# Mutating an antibody Fv against an HTH merR-type domain-containing protein

Our target is an HTH merR-type domain-containing protein from Actinomycetes: MDANYFDLSDDTPVYVISVAAQLSGLHPQTLRQYDRLGLVCPGRTAGRGRLYSTRDIIQLREVQRLSQEEGINLAGIKRILELENEALRLREEVHRLRAEMQMVRALIRYELPPGA

Our starting Fv, numbered sequentially along each chain, is: VH: EVQLQESGPSLVKPSQTLSLTCSVTGDSSTRGLWSWIRKFPGNKLEYMGYIVYDGHTYYHPSLKSRISITRDTSKNQHYLQLSSVTTEDTATYYCANALLEYWGEGTLVTVSA VL: DIVLTQSPATLSVTPGDSVSLSCRASQSVENSLHWYQQKSHESPRLLIKYASQSMSGIPSRFSGSGSGTDFTLSINSVETEDFGMYFCQQSESLPLTFGGGTKLEIK

Here is the predicted structure of the unmutated complex.
């Protein structure tokens, strides 16, 4: 079964750097560089070793795509990732607000005559 | 606390397929990476490969044509198959978690005519 | 493949001695070097991760040091339960690789 790598709630760190590099198609040196530049920052164990999550793998792939396929410099990529995270957060808020409005509409309907 | 246990036949004839099961208990996480490692006579350890919870696999290049790692999430088990075995595949086989922190007890598999 | 070379192959000591075990990598593994103990008829036990960081429950007499290509596991005042095999393992590059081991035995 092919699992969806876009599970952004999966931030459990389970991948050592070599595995994360394999899953992202990058070199371990590149992963360390992206950490130092603040582009993709993995978790640390109590022992301070880098451990990557599925969420981190997804982010690494996006950095790769923006750099290699669209030719964007790393500063631009960092800004794009910030804006994408903000857009995702705003979409979740819109979804939440729409659910609240449906609840309010249901309450108004109970208080109005049929056909209102 | 994760507990792992290997099981399967201890004797396999040359050219047959070695099949082992790793049973995982004590950790409710269905997300992770599970590894197979073997230890040859003479204390040489070889990392064989892994399976990720989403089905992705990695195999040691020297084994790639003969190895298959699969899983059954409903049974909390994962499986190793190694085809076309020779006496050089005689080893103690271990399963382990993603960080190689928790290892099974190991099972000796002898390949002999 | 990154080759890990451990020395010495065998280390014969008396309980109470302090010893150092060496692991050398064929290329830099940064700090992604880990140490295991394996006693007779047991599975490997992770002692030290990321060169120097002791696992919970590991006696303080075990310590690790090094980075890049040269790593050391130190055992201060060896105890009788410490005899067995010691392996280093790197996680910087796939395939993950282990050293050939150092056997710590009673003199």
């Amino acid at each position: 079964m092919d699992a969806n790598y876009f599970d952004l709630s999966d931030d459990t760190p389970v991948y050592v750097i070599s595995v994360a590099a394999q899953l992202s198609g990058l070199h371990p040196q590149t992963l360390r560089q992206y950490d130092r530049l603040g582009l993709v920052c993995p978790g640390r164990t109590a022992g301070r070793g880098r451990l990557y999550s599925t969420r981190d793998i997804i982010q690494l792939r996006e950095v790769q795509r923006l750099s290699q396929e669209e030719g964007i410099n790393l500063a631009g990529i960092k800004r794009i990732l910030e804006l994408e995270n903000e857009a995702l957060r705003l979409r979740e808020e819109v979804h939440r607000l729409r659910a609240e409005m449906q609840m309010v509409r249901a309450l108004i309907r109970y208080e109005l005559p049929p056909g209102a | 606390e994760v507990q792992l246990q290997e099981s399967g036949p201890s004797l396999v004839k040359p050219s047959q397929t070695l099949s082992l099961t790793c049973s995982v208990t004590g950790d409710s996480s269905t997300r992770g990476l599970w590894s197979w490692i073997r230890k040859f006579p003479g204390n040489k350890l070889e990392y064989m490969g892994y399976i990720v919870y989403d089905g992705h696999t990695y195999y040691h290049p020297s084994l790639k044509s003969r190895i298959s790692i699969t899983r059954d999430t409903s049974k909390n088990q994962h499986y190793l198959q190694l085809s076309s075995v020779t006496t050089e595949d005689t080893a103690t086989y271990y399963c382990a978690n993603a960080l190689l922190e928790y290892w099974g007890e190991g099972t000796l598999v002898t390949v002999s005519a | 493949d990154i080759v890990l070379t451990q020395s010495p192959a065998t280390l014969s000591v008396t309980p109470g001695d302090s010893v150092s075990l060496s692991c050398r990598a064929s290329q830099s593994v940064e700090n992604s070097l880990h140490w295991y103990q394996q006693k007779s008829h047991e599975s490997p036990r992770l002692l030290i991760k990321y060169a120097s960081q002791s696992m919970s429950g590991i006696p303080s007499r075990f310590s690790g040091s090094g980075s890049g290509t040269d790593f050391t596991l130190s055992i201060n005042s060896v105890e009788t339960e410490d005899f067995g095999m010691y392996f280093c393992q790197q996680s910087e590059s796939l395939p993950l690789t282990f050293g050939g081991g150092t056997k710590l035995e009673i003199k």

Every structure and binding effect here is a computational prediction, not a measurement.

## VH L33P and VL S91N

We begin in CDR-H1 and CDR-L3, with no reliable pose to tell us what either residue touches. If we make these mutations, the starting design remains the better predicted binder, so it stays our working design. The candidate cannot be placed confidently either, leaving the reason unknown.

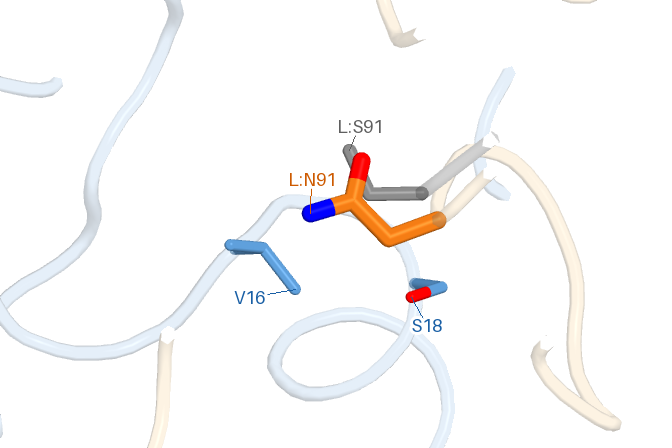
VL S91N is shown with the old side chain gray, the new one orange, and target V16 and S18 blue. Here and below, any dashes link polar atoms that lie close in one sampled model; only those that persist from model to model count as bonds in the text.

## VH H56Y and VL S93Q

Next we enlarge residues in CDR-H2 and CDR-L3, their contacts also unknown. The predicted effect on binding is unfavorable, and no dependable pose emerges to explain it.

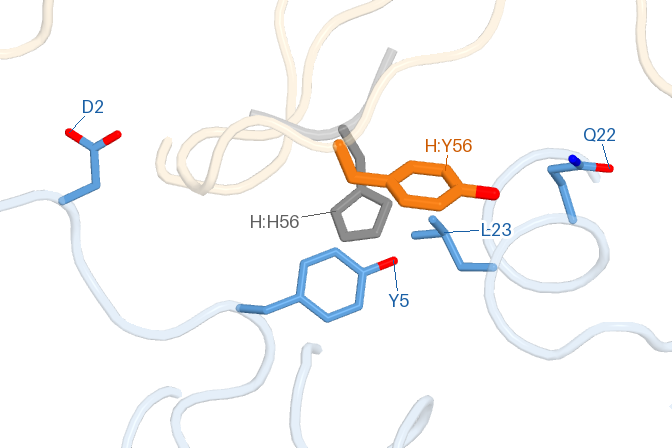
VH H56Y appears with target D2, Y5, Q22 and L23.

## VH H56F and VL E92W

Now we put hydrophobic aromatics into those same loops. The computed verdict is unfavorable, again without contacts we can trust.

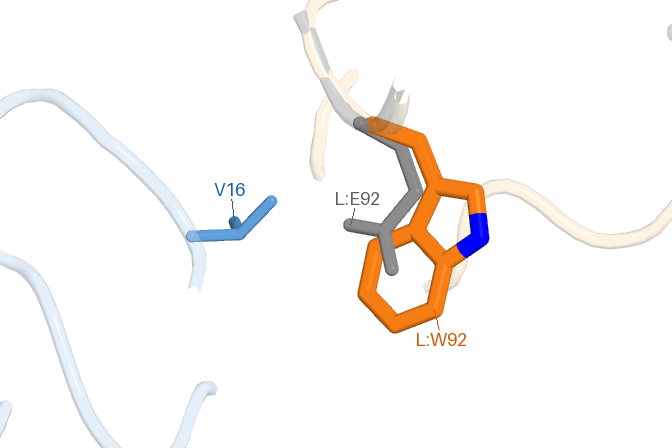
VL E92W appears with target V16, the old binder overlaid on the new pose.

## VH Y53S and VL S91D

Still on the starting sequence, we remove a CDR-H2 ring and add a CDR-L3 acid. This candidate is predicted to outperform the working design, and replaces it.

We now have a pose. VL D91 rests against target V16, and its backbone hydrogen-bonds to target S18, while VH S53 makes no lasting contact. That points toward the aspartate, though we cannot separate the two mutations.

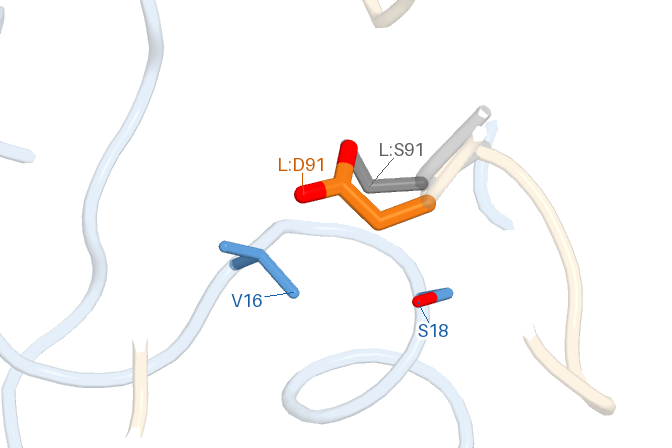
VL S91D appears with target V16 and S18.

## VH D54K and VL N31W

VH D54, in CDR-H2, lies against target F6, and VL N31, in CDR-L1, grazes target R32 and R48. The modelled effect of replacing them is unfavorable. The pose becomes uncertain, perhaps because added positive charge and bulk suit this arginine-bearing site poorly.

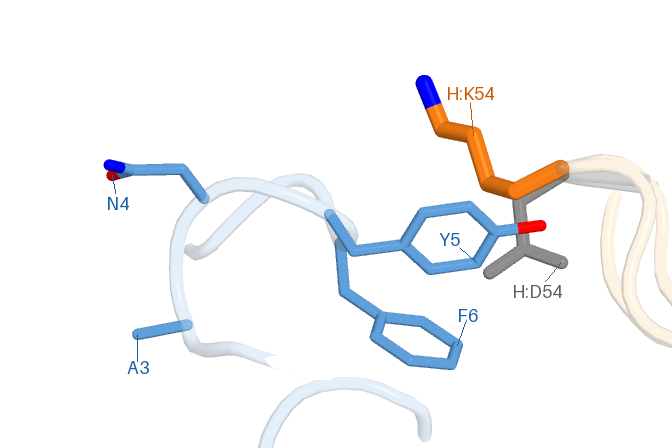
VH D54K appears with target A3, N4, Y5 and F6.

## VL N31D and VL Q53E

Here two amides become acids: VL N31 near those arginines, and VL Q53 in CDR-L2, which hydrogen-bonds to target T45 and touches A46. The predicted verdict is favorable, and we keep both.

VL E53 still bonds to target T45 and now engages the backbone of A46 and G47. VL D31 only brushes the arginines. Carboxylates accept hydrogen bonds well and attract arginine at a distance, so either could help.

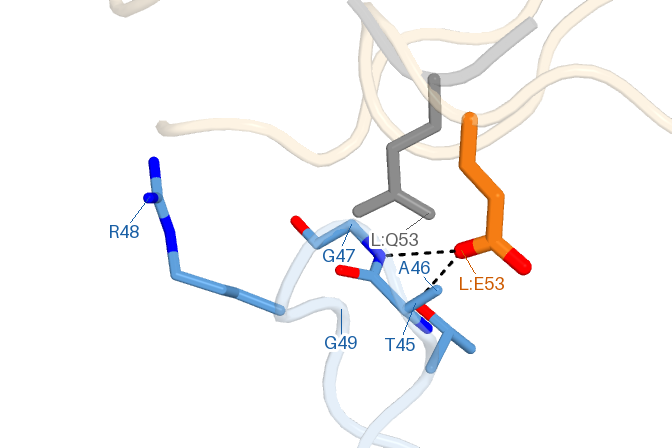
VL Q53E appears with target residues T45 through G49.

## VL S32L and VL D91E

VL S32, in CDR-L1, hydrogen-bonds to target R32, while VL D91 meets target V16 and S18. If we enlarge both, the working design is expected to remain much the better binder. The candidate has no reliable pose. Leucine lacks serine's hydroxyl, and either larger side chain may crowd the interface.

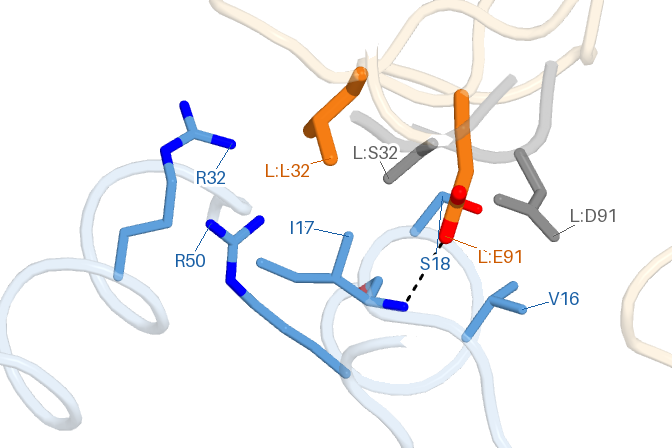
VL S32L and D91E appear with target V16, I17, S18, R32 and R50.

## VH S53Y and VH D54N

Neither CDR-H2 residue currently holds a steady contact. The predicted effect of this pair is roughly null, so we leave it behind.

The restored VH Y53 hydrogen-bonds to the target backbone at D7, and VH N54 does so at A3 and Y5. These bonds may merely replace bonds to water.

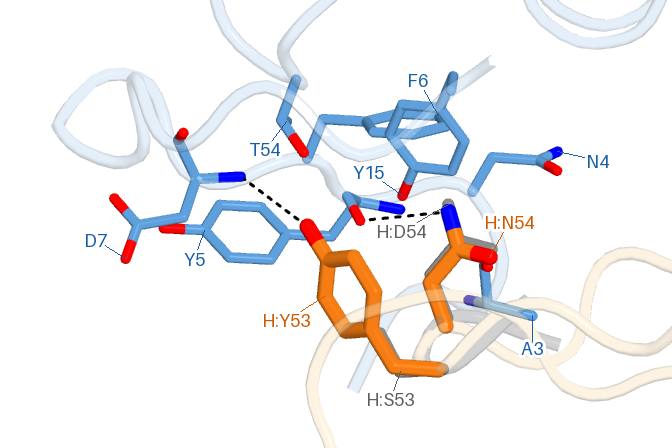
VH S53Y and D54N appear with target residues including A3, Y5 and D7.

## VH Y50V and VL E30H

VH Y50, in CDR-H2, covers target V19. VL E30, in CDR-L1, hydrogen-bonds to target Q29 and leans on R32. For these mutations, the computed verdict is strongly unfavorable. Confidence in the pose disappears, plausibly through losing aromatic packing, an acid beside arginine, or both.

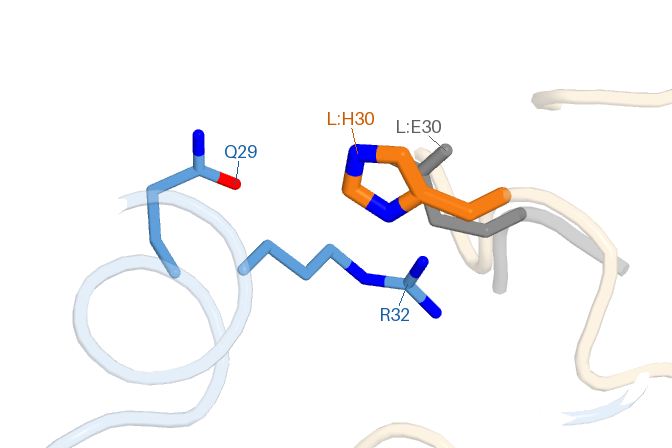
VL E30H appears with target Q29 and R32.

## VH D54W and VL D91P

VH D54 has no stable partner, whereas VL D91 engages target V16 and S18. With both replaced, the working design stays far ahead in predicted binding.

Yet VL P91 preserves those contacts, and VH W54 reaches target Y5. The contacts don't explain the drop, though losing two negative charges or constraining CDR-L3 might.

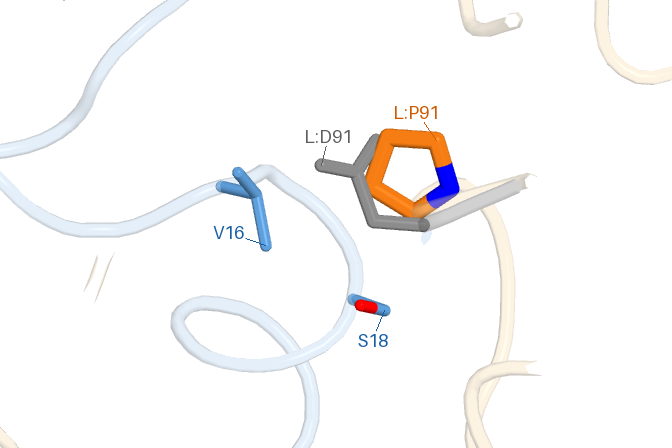
VL D91P appears with target V16 and S18.

## VH D54A and VL D91E

We return to those aspartates, trimming the free one and lengthening the one against target V16. The modelled effect is unfavorable.

VH A54 contacts target Y5, and VL E91 still meets target V16 and S18. However, the backbone-to-backbone bond with S18 goes, and the pose shifts, bringing VL E92 against target P28. Side-chain length may therefore matter at VL 91, even with charge preserved.

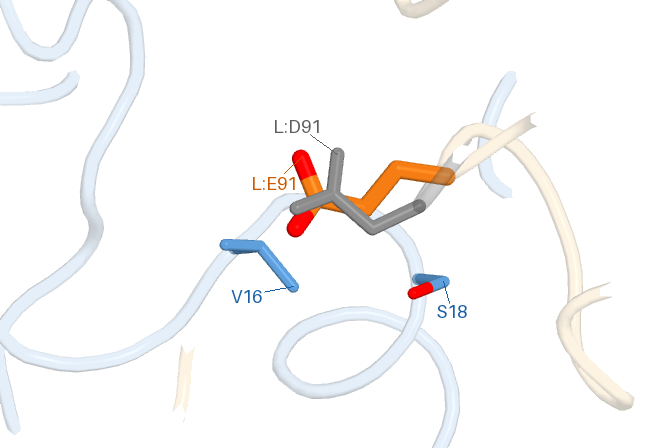
VL D91E appears with target V16 and S18.

## VL K49T and VL E92Y

Framework residue VL K49 skims target T45, and VL E92 forms a salt bridge with target R32. Here the predicted verdict is unfavorable.

VL T49 grazes target G47, and VL Y92 trades the bridge for packing against target P28. Other acids gain bridges to target R32, R48 and R50, but VL S32 loses its bond to target R32, and VL Y50 and E53 lose contacts with target T45. The new bridges apparently cannot compensate.

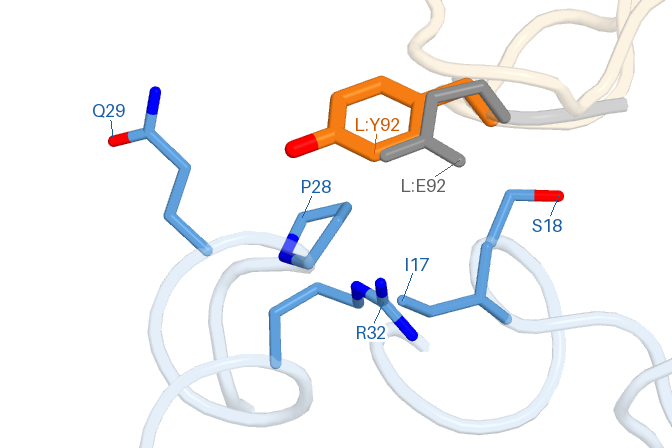
VL E92Y appears with target I17, S18, P28, Q29 and R32.

## VH G32N and VH A98L

VH G32, in CDR-H1, scarcely reaches target V14 and Y15, and VH A98, in CDR-H3, just brushes V14. With both enlarged, the candidate is predicted to beat the working design, so we adopt it.

VH L98 nestles against target Y15 and V19, while VH N32 has no persistent contact. Better filling of a hydrophobic patch is the likely reason, although leucine is not tested alone.

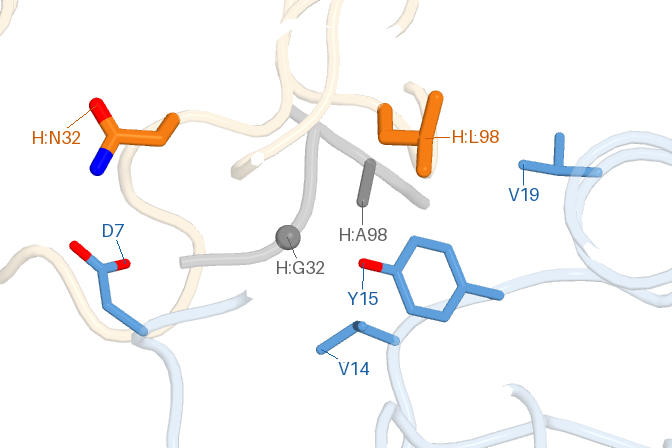
VH G32N and A98L appear with target D7, V14, Y15 and V19.

## VH D54N and VL E30D

VH D54 remains unengaged, and VL E30 lies against target R32. The computed effect of these conservative mutations is unfavorable.

VH N54 bonds to the backbone of target N4, and VL D30 gains salt bridges to target R32 and R50. These contacts leave the loss unexplained.

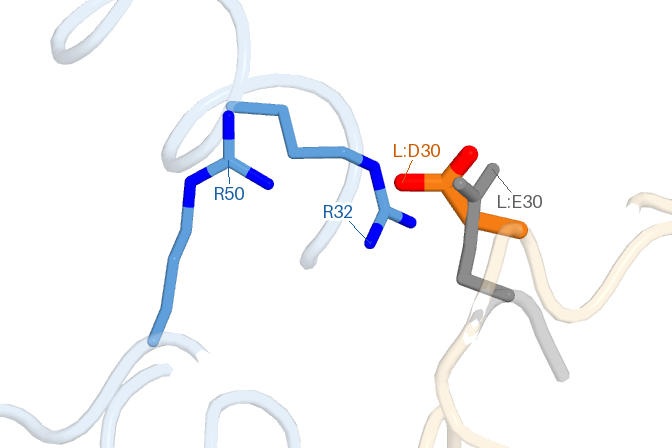
VL E30D appears with target R32 and R50.

## VH Y50T and VL D91R

Now we shrink the ring over target V19 and reverse the charge beside target V16 and S18. The predicted verdict is strongly unfavorable, with no trustworthy pose. Lost packing could be responsible, as could a long cation near the target's arginines.

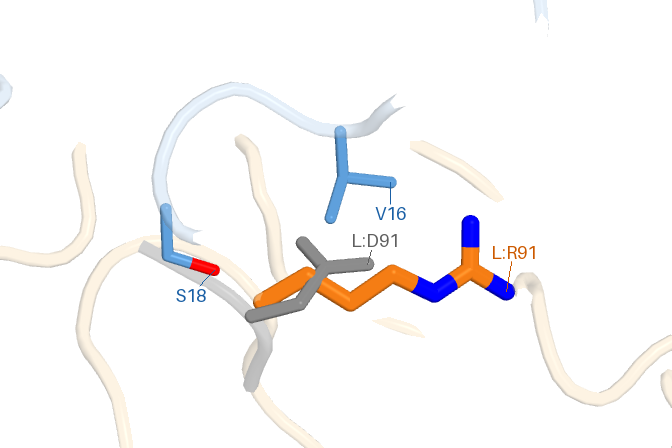
VL D91R appears with target V16 and S18, the candidate overlaid on the earlier pose.

## VH H56T and VL S93Y

VH H56 sits against target L23, and VL S93 lightly touches target S18. With these mutations, we expect the working design to be outperformed, and we carry both forward.

VH T56 keeps its contact, while VL Y93 settles against target P28. VL K49 also packs against target T45, and VL E92 gains a hydrogen bond to target Q29. Aromatic rings pair well with proline, and this tyrosine may help because it reaches P28 without sacrificing VL E92. The threonine could contribute too.

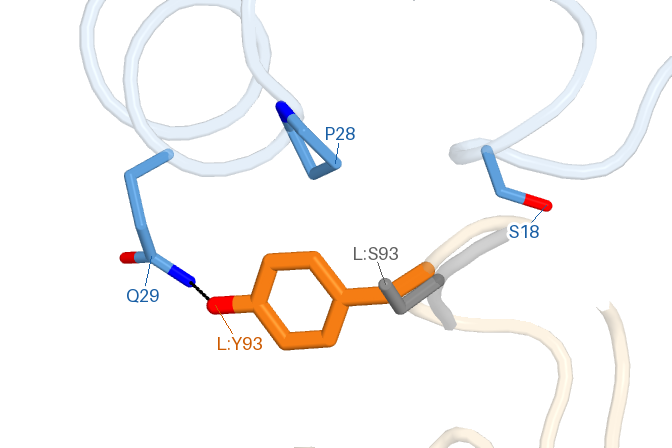
VL S93Y appears with target S18, P28 and Q29.

## What this target wants

That candidate is our best overall, with a confidently modelled interface and far better predicted binding than the start. It carries VH G32N, Y53S, H56T and A98L, with VL N31D, Q53E, S91D and S93Y.

Its sequence is: VH: EVQLQESGPSLVKPSQTLSLTCSVTGDSSTRNLWSWIRKFPGNKLEYMGYIVSDGTTYYHPSLKSRISITRDTSKNQHYLQLSSVTTEDTATYYCANLLLEYWGEGTLVTVSA VL: DIVLTQSPATLSVTPGDSVSLSCRASQSVEDSLHWYQQKSHESPRLLIKYASESMSGIPSRFSGSGSGTDFTLSINSVETEDFGMYFCQQDEYLPLTFGGGTKLEIK

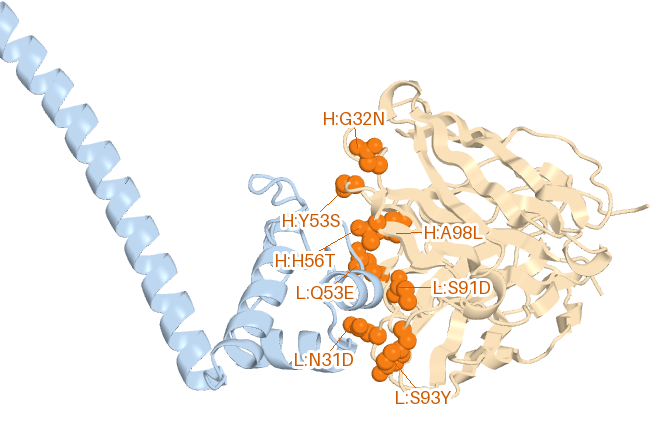
The final complex shows the target in pale blue, the binder in pale orange, and mutated side chains as orange spheres.

On VH, the predictions favor hydrophobic coverage: L33, Y50, V52 and L98 over the patch formed by target V14, Y15, V19 and L23, with T56 alongside.

On VL, they favor acids and hydrogen bonds. E30, D31, S32 and E92 surround target R32, while VL Y50 and E53 hold the target loop from T45 to R50. They also favor a short aspartate at VL 91, against target V16 and S18, and a tyrosine at VL 93, against target P28.

Because the mutations come in pairs, individual preferences remain inferences. Still, the predictions argue against shrinking VH Y50, putting bulk at VL 31 or 32, or replacing VL E30, D91 or E92. Nor do candidates that add contacts from VH 53 or 54 to the target's N-terminal stretch show any predicted gain.